A binder for this site on the Streptomyces DUF7848 domain-containing protein has to compete with water for a largely polar surface. Aspartates and glutamates are spread across a helix, a strand and the adjoining loops, arginine adds positive charge on the helix, and much of the nonpolar area comes from small threonine, alanine and proline side chains.

Target sequence: MTRSVLRFVTHRIRQHPDTDVTFEAECLNCDWTATPSTDGAAVDLDCMRHTGRTEHGGFRRVCTSFALVERAE

Starting antibody Fv: VH: EVQLVESGGGLVQPGGSLRLSCAASGFTFSEDHMSWVRQAPGKGLEWVSVIYQTGSTKYADSVKGRFTISRHNSKNTLYLQMNSLRAEDTAVYYCARLYGYFDVWGQGTTVTVSS VL: DIVMTQSPSFLSASVGDRVTITCRASQGVNSKYLAWYQQKPGKAPKLLIYAASKLQSGVPSRFSGSGSGTEFTLTISSLQPEDFATYYCQQIYAGYPYTFGQGTKLEIK

Predicted starting complex, target first:
């Protein structure tokens, strides 16, 4: 009789190498959106400029990334 | 009045270099993103590069490694340094302001790469 | 890269006609980042429509835009002589290169 042996396979997760991390933002008080980019600081500065012009302080922020899971062994 | 005026175009041999300038006026240049867009004779529009107000940059694959976008905020000037020029770089080069969309365009400057 | 494909590439029409130009994206794009431009011969492009459907200041109301996902349209409800030009769609999502459609040349019949 053969006993079953459980084995674990180690995996790693990383950002998919063919993709960028992207950033977006939209005002919660009007229909304004920031210029989307791969530079999150640029998006945040756009939001602060919008607040300075409008007094609107709330934003929906989106950061998008894609992952690749690979077997480590 | 918001204005963008390109300069620095001309005739250059393959493998040569050229620097384009774009003078901006009528807005707070340091707070806006700026871009170059080109159009080959009889062809459509092709985005070339962007520089954000932070100074970070992104390039089209066709020019990556050969072109460098830069800005001088106190002079209200955008630049495009073009190295290792090829015949397919022949185009009218437009300077454009990116405010969500390309809302302001210059008149363009012509670059011709020919032997 | 997101490929933007316009149809038709070339269109001949008469003054007074209703004209529709289609832009198809190779993958879904957010309509907030979709724009239309008009370009007359020898001139720089001009922004017509932003966020897929919103008219830029100074653009006549005979222009309209619609669509979502992978398909967007530009409509001119009654063609005027000054509307004969080339029209480009564009997506403006920074995670993908900003890409233009190949253009639609609109000529007088």
């Amino acid at each position: 009789m053969t006993r079953s042996v459980l084995r674990f396979v180690t995996h790693r997760i990383r950002q998919h190498p063919d993709t960028d991390v992207t950033f977006e933002a939209e005002c919660l008080n009007c229909d304004w959106t920031a210029t989307p980019s791969t530079d999150g600081a640029a998006v945040d500065l756009d939001c602060m400029r919008h607040t300075g012009r409008t007094e609107h302080g709330g934003f929906r922020r989106v950061c998008t990334s894609f992952a690749l899971v690979e077997r480590a062994e | 009045e918001v204005q963008l005026v390109e300069s620095g175009g001309g005739l250059v041999q393959p493998g040569g270099s050229l620097r384009l300038s774009c003078a901006a006026s009528g807005f707070t240049f340091s707070e806006d993103h700026m871009s170059w867009v080109r159009q080959a004779p009889g062809k459509g529009l092709e985005w070339v590069s962007v520089i954000y107000q932070t100074g970070s940059t992104k390039y089209a694959d066709s020019v990556k490694g050969r072109f460098t976008i830069s800005r001088h905020n106190s002079k209200n000037t955008l630049y495009l340094q073009m190295n290792s020029l090829r015949a397919e770089d022949t185009a009218v080069y437009y300077c454009a302001r990116l405010y969500g969309y390309f809302d302001v365009w210059g008149q363009g400057t012509t670059v011709t790469v020919s032997s | 890269d997101i490929v933007m494909t316009q149809s038709p590439s070339f269109l001949s029409a008469s003054v007074g006609d209703r004209v529709t130009i289609t832009c198809r994206a190779s993958q879904g794009v957010n309509s907030k980042y979709l724009a239309w431009y008009q370009q007359k011969p020898g001139k720089a492009p001009k922004l017509l429509i932003y966020a897929a459907s919103k008219l830029q200041s100074g653009v006549p109301s005979r222009f309209s835009g619609s669509g979502s996902g992978t398909e967007f349209t530009l409509t001119i409800s009654s063609l005027q002589p000054e509307d004969f030009a080339t029209y480009y769609c564009q997506q403006i999502y920074a995670g993908y290169p900003y890409t233009f459609g190949q253009g639609t040349k609109l000529e007088i019949k």

Numbering is sequential along each chain and follows no antibody scheme. All structures and binding effects here come from computation, not measurement.

In the starting model, heavy-chain CDR-H1 and CDR-H2 meet the target helix and neighbouring Asp39, while CDR-H3 lies against target Thr35. The light chain covers target Pro36 and reaches Glu24, Glu26 and Asp31. Each step modifies the current lead, the best design so far, and is compared with it.

Step 1 combines heavy-chain D32E/G100L with light-chain Y93K, and predicted affinity improves over the start. In CDR-H3, Leu100 keeps the backbone hydrogen bond that glycine makes to target Thr35 and adds packing against target Thr33, which light-chain Tyr33 now also contacts. Heavy-chain Glu32 lacks the aspartate's salt bridge to target Arg49 in this model, and light-chain Lys93 gives up a marginal contact with target Glu24. Better coverage of Thr33 may help, but no substitution is isolated. All three carry forward.

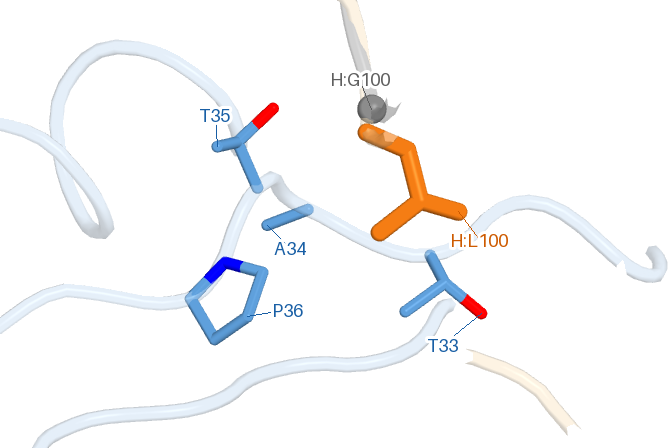
Heavy-chain G100L beside target Thr33 to Pro36, with the old side chain gray, the new one orange and target residues blue. Throughout, dashed lines are the polar contacts of just the one model drawn; the text counts only contacts that most of the models share.

Step 2 assesses heavy-chain Y99F; the binder is predicted to underperform the current lead. In the lead, this CDR-H3 tyrosine hydrogen-bonds to target Trp32, whereas phenylalanine only brushes target Trp32, Thr35 and Arg53. The likely cost is keeping a bulky ring while removing the hydroxyl that gives it a partner. The substitution is dropped.

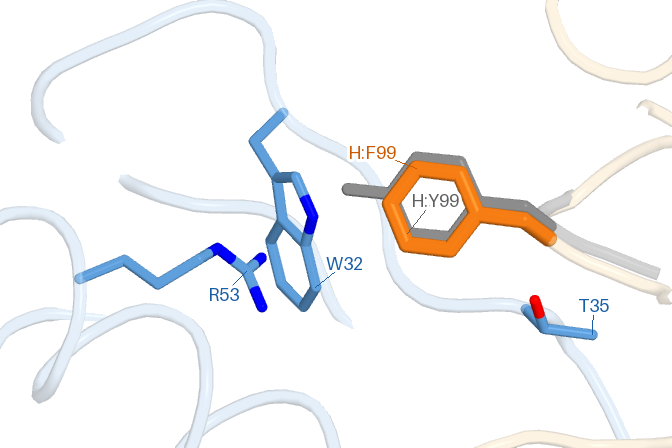
Heavy-chain Y99F with target Trp32, Thr35 and Arg53.

After step 3, heavy-chain Q53I/L100G, modelled affinity for the target is reduced. Gln53 in CDR-H2 hydrogen-bonds to target Asp46 and the Ala42 backbone while resting against Ala42 and Leu45. Isoleucine has no polar group and keeps only the Leu45 contact. The return to glycine also uncovers target Thr33. Losing the amide's bonds to the helix is a plausible cause, though the effects cannot be separated, and the lead stands.

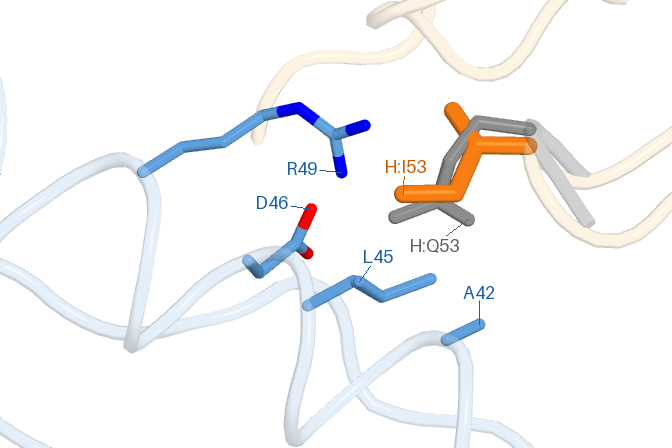
Heavy-chain Q53I with target Ala42, Leu45, Asp46 and Arg49.

Step 4, heavy-chain Q53S/L98D with light-chain P97A, leaves the predicted hold on the target looser. Heavy-chain Ser53 finds a hydrogen bond to target Arg49 but loses glutamine's helix contacts. Heavy-chain Asp98 puts a charge where leucine lies against target Thr35, and scarcely reaches that residue. Light-chain position 97 has no stable contact in either form. The salt bridge from heavy-chain Glu31 to Arg49 also disappears, suggesting a wider disturbance. Nothing is kept.

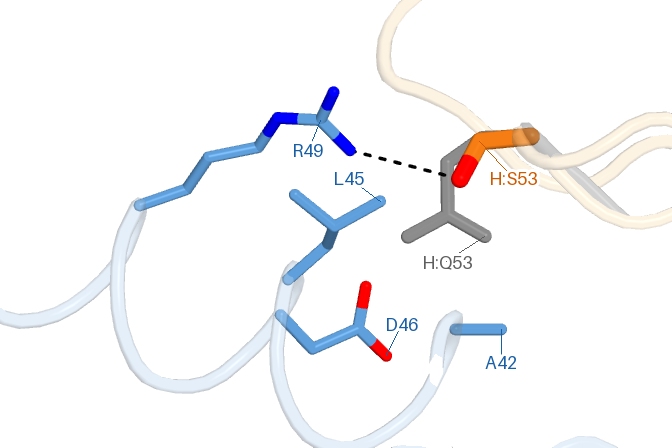
Heavy-chain Q53S with target Ala42, Leu45, Asp46 and Arg49.

Step 5 is light-chain K32R/A94Y, and computed affinity stays about level with the current lead. Arg32 in CDR-L1 preserves lysine's salt bridge to target Glu26 and adds contact with target Thr33, but approaches the like charge of target Arg60. Tyr94 in CDR-L3 stays on target Thr22 while exchanging Pro36 and Ser37 for Phe66. Gains and losses may cancel, and the lead is unchanged.

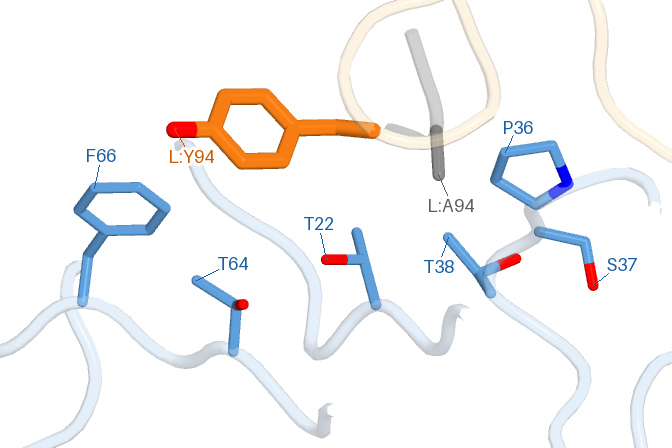
Light-chain A94Y with target Thr22, Pro36, Ser37 and Phe66.

Step 6 tests heavy-chain K58R/Y99D; the binder is expected to outperform the current lead. Lys58 in CDR-H2 has no lasting partner, but arginine, with its broad guanidinium group, forms a salt bridge to target Asp20. Heavy-chain Asp99 loses tyrosine's hydrogen bond to target Trp32 and only grazes Thr35. The new ion pair is the visible gain, although the aspartate may contribute in ways the contacts do not show. Both substitutions join the lead.

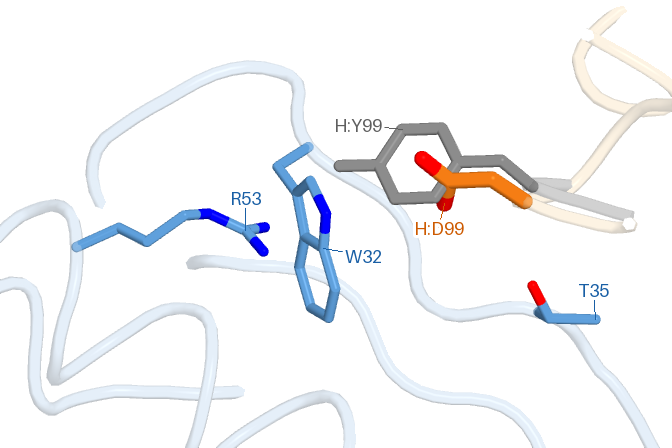
Heavy-chain Y99D with target Trp32, Thr35 and Arg53.

After step 7, heavy-chain T54A/S56D with light-chain G95R, predicted affinity is greatly reduced. The complex cannot be placed reliably, so its new contacts are unknown. In the lead, heavy-chain Thr54 and Ser56 hydrogen-bond to target Asp39, and light-chain Gly95 skims target Asp20, Thr22 and Thr38. Removing the hydroxyls and setting a carboxylate beside Asp39 is probably unfavorable, and the arginine may add crowding. The set is discarded.

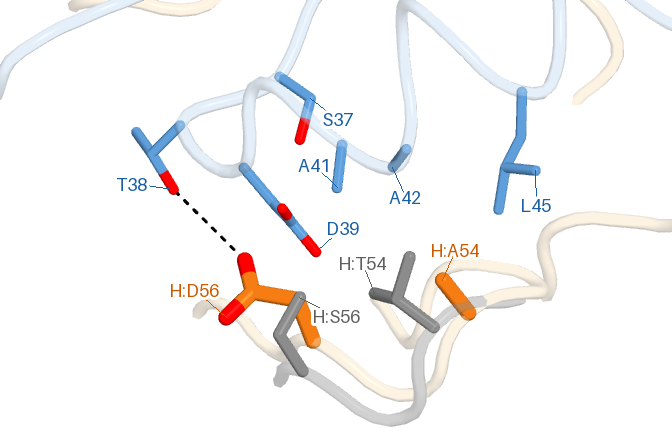
Heavy-chain T54A/S56D with target Ser37, Thr38, Asp39, Ala41 and Ala42.

Step 8, heavy-chain E31T/L100Y, loosens the modelled hold on the target. Glu31 in CDR-H1 lies along target Arg49 and pairs with its charge, while the shorter, neutral threonine hardly reaches it. Heavy-chain Tyr100 reproduces leucine's contacts, but light-chain Tyr33 comes away from target Thr33. The lost salt bridge is a reasonable explanation, with the larger ring a possible contributor. Neither substitution is retained.

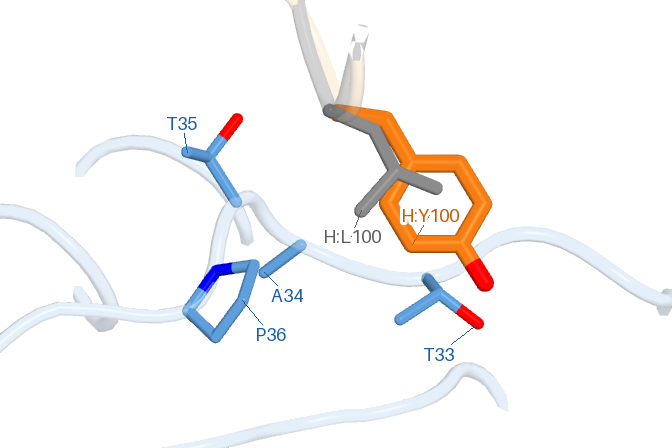
Heavy-chain L100Y with target Thr33, Ala34, Thr35 and Pro36.

Step 9 joins heavy-chain L100G to light-chain Y33F/Y98I, and predicted affinity is roughly retained. Heavy-chain Gly100 loses packing on target Thr33 but keeps the backbone bond to Thr35. Light-chain Phe33 gives up target Glu24 yet still covers target Thr33 and Pro36, and light-chain Ile98 loses a faint Pro36 contact. In this combination, the leucine side chain and the light-chain Tyr33 hydroxyl both appear dispensable. The lead stays as it is.

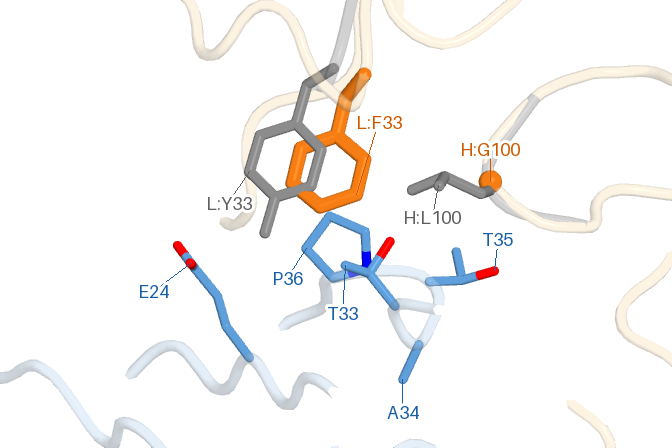
Light-chain Y33F and heavy-chain L100G with target Glu24, Thr33, Thr35 and Pro36.

Step 10 assesses light-chain Y33R/A94H; the binder is computed to fall behind the current lead. Light-chain Arg33 turns the hydrogen bond with target Glu24 into a salt bridge and stays on Pro36, but leaves target Thr33. Light-chain His94 keeps target Thr22 and loses alanine's fit against Pro36 and Ser37. Even with new hydrogen bonds elsewhere, the charge pairing seems not to repay the lost loop packing. Both are dropped.

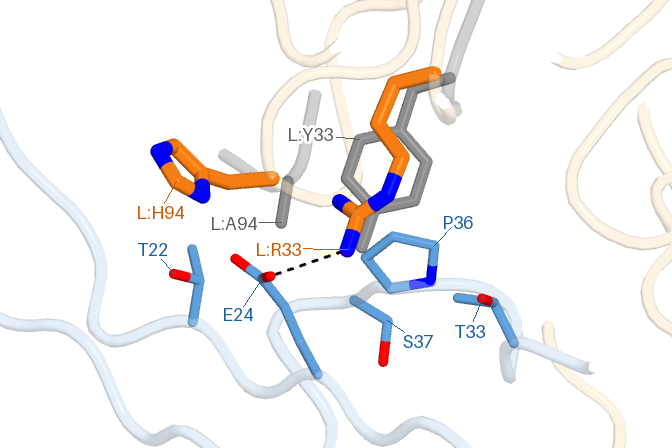
Light-chain Y33R/A94H with target Thr22, Glu24, Thr33, Pro36 and Ser37.

After step 11, light-chain Y96G, predicted affinity for the target is improved. Neither residue at this CDR-L3 position makes a stable target contact, so direct interactions do not explain the result. Heavy-chain Leu100 does gain packing against target Pro36, which suggests that removing the ring, or freeing the backbone, lets neighbouring loops settle. Gly96 enters the lead.

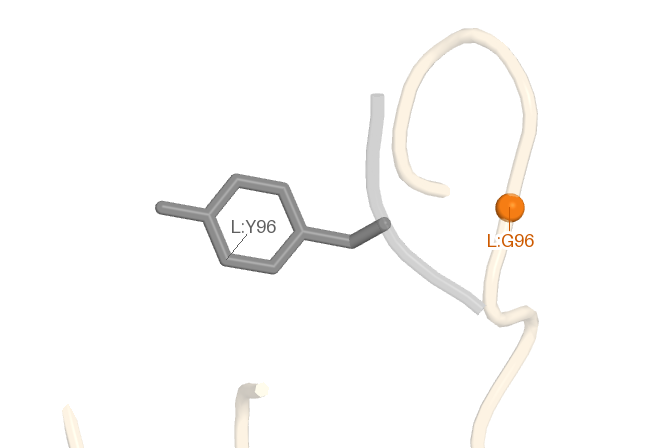
Light-chain Y96G, with no target residue near enough to be drawn.

Step 12, heavy-chain H33T, leaves the computed hold on the target weaker. This CDR-H1 histidine links the target's loop and helix, resting on Thr35 and hydrogen-bonding to Asp46. Threonine does neither, presumably because it is too short, and heavy-chain Leu100 also loses target Pro36. As a lone substitution, this directly supports the histidine, which stays.

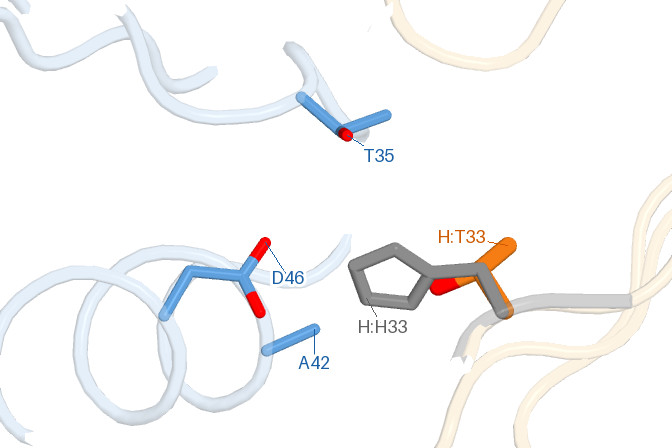
Heavy-chain H33T with target Thr35, Ala42 and Asp46.

Step 13 is heavy-chain Y52N/S56R/L100F, and predicted affinity falls far below the current lead. In CDR-H2, Asn52 loses tyrosine's contact with target Ser37 and hydrogen-bonds to Asp39, while Arg56 trades serine's Asp39 bond for one to the target Thr38 backbone. Heavy-chain Phe100 adds target Ala34. However, heavy-chain Thr54 no longer packs against Asp39, nor light-chain Tyr33 against target Glu24 and Thr33. The new contacts may come at the expense of the surrounding fit. None is kept.

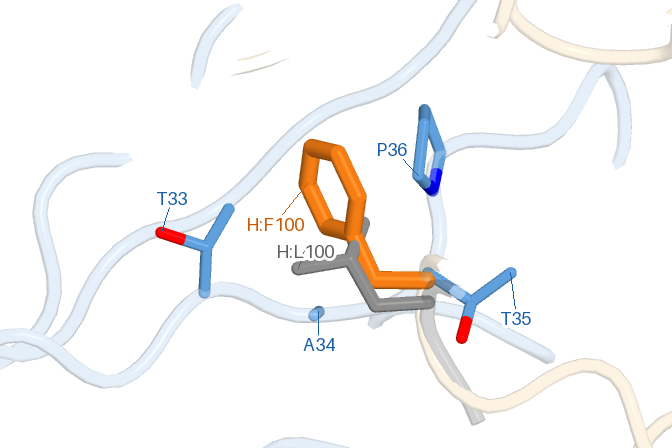
Heavy-chain L100F with target Thr33, Ala34, Thr35 and Pro36.

Step 14 tests heavy-chain L98I with light-chain Y33L; the binder is predicted to underperform the current lead. Isoleucine branches closer to the backbone than leucine and retains only a trace of the contact with target Thr35. Light-chain Leu33 keeps target Pro36 but loses Glu24 and Thr33. Side-chain shape appears to matter here beyond simple hydrophobicity, though either change could dominate. The lead stands.

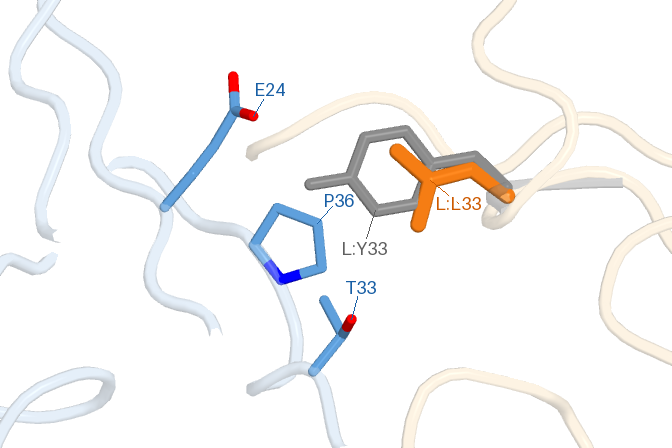
Light-chain Y33L with target Glu24, Thr33 and Pro36.

After step 15, heavy-chain R58H/L100I with light-chain Y33I, modelled affinity is sharply reduced. Heavy-chain His58 loses the salt bridge to target Asp20, and light-chain Ile33 loses target Glu24 and Thr33. Target Pro36 slips away from heavy-chain Ile100 and light-chain Ile92, and has only glancing contact with Ile33. Losing an ion pair and much of the proline's cover together could explain the size of the drop. The set is discarded.

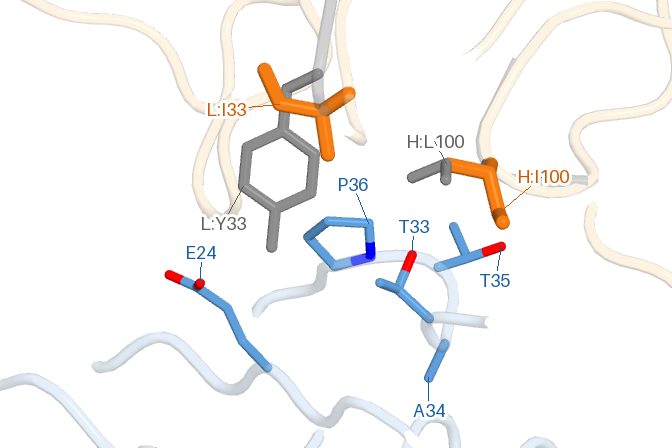
Heavy-chain L100I and light-chain Y33I with target Glu24, Thr33, Thr35 and Pro36.

Step 16, heavy-chain Q53I/R58K/L100P, leaves the predicted hold looser. Heavy-chain Ile53 again keeps only target Leu45, and Lys58 rests on target Thr38 instead of pairing with Asp20. Heavy-chain Pro100 touches target Thr35 but loses Thr33 and Pro36, along with the backbone hydrogen bond, as expected for a residue with no amide hydrogen. New salt bridges from heavy-chain Glu31 and Glu32 to target Arg53 apparently do not compensate. Nothing carries forward.

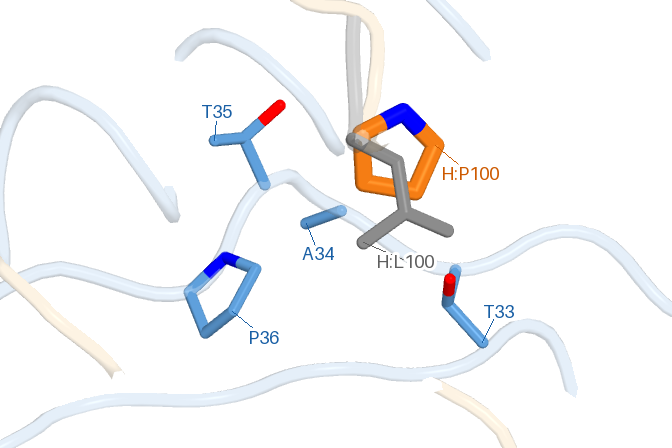
Heavy-chain L100P with target Thr33, Ala34, Thr35 and Pro36.

Step 17 is heavy-chain Q53R/D99M, and computed affinity is greatly diminished against the current lead. No dependable binding geometry emerges, so any explanation is tentative. Arginine might seem suited to target Asp46, but it may be too long for glutamine's place against Ala42 and Leu45, and could be repelled by target Arg49. Methionine replaces an aspartate with little target contact, and its share is unknown. Both are dropped.

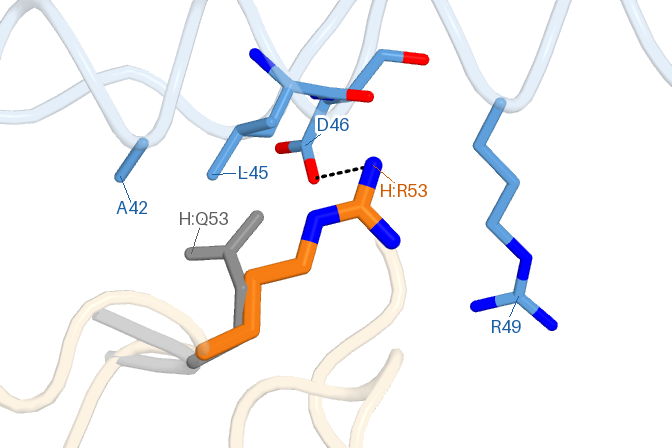
Heavy-chain Q53R with target Ala42, Leu45, Asp46 and Arg49.

The best design overall is the lead from step 11, carrying heavy-chain D32E/K58R/Y99D/G100L and light-chain Y93K/Y96G. It is predicted to bind far better than the start, with a confidently modelled interface in which heavy-chain Glu32 does form a salt bridge to target Arg49.

Final design: VH: EVQLVESGGGLVQPGGSLRLSCAASGFTFSEEHMSWVRQAPGKGLEWVSVIYQTGSTRYADSVKGRFTISRHNSKNTLYLQMNSLRAEDTAVYYCARLDLYFDVWGQGTTVTVSS VL: DIVMTQSPSFLSASVGDRVTITCRASQGVNSKYLAWYQQKPGKAPKLLIYAASKLQSGVPSRFSGSGSGTEFTLTISSLQPEDFATYYCQQIKAGGPYTFGQGTKLEIK

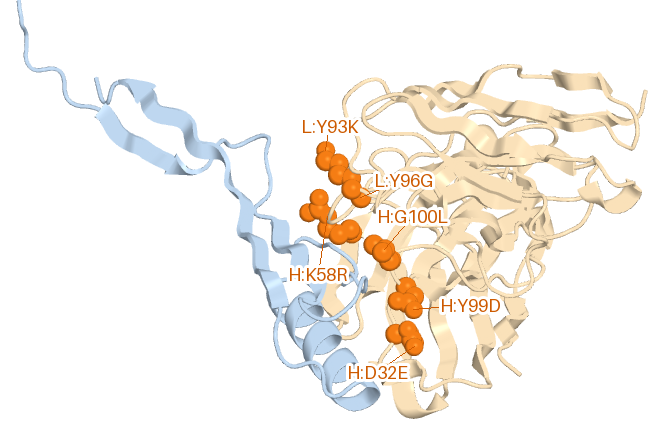
The whole final complex, with the target pale blue, the binder pale orange and side chains that differ from the start as orange spheres.

Around the target helix, the predictions favor closely fitted polar side chains from the heavy chain: His33 and Gln53 for target Asp46, the small hydroxyls of Thr54 and Ser56 for target Asp39, and the Tyr52 ring over target Ser37 and Ala42. Complementary charges surround them, with heavy-chain Glu31 and Glu32 at target Arg49, heavy-chain Arg58 at target Asp20, and light-chain Lys32 and Lys54 at target Glu26 and Asp31.

Along the target loop from Thr33 to Pro36, they favor snug packing from heavy-chain Leu98 and an aromatic ring at light-chain position 33, plus a backbone hydrogen bond from heavy-chain position 100. Leucine there adds packing, although glycine is tolerated in one combination. Glycine is preferred to tyrosine at light-chain position 96, despite making no direct contact.

The predictions disfavor designs that shorten heavy-chain His33, replace heavy-chain Gln53, put charged side chains in place of the hydroxyls beside target Asp39, or remove the ring at light-chain position 33. Among the favored residues, only heavy-chain His33 and light-chain Gly96 are supported by single substitutions; the rest are inferred from combined changes and modelled contacts.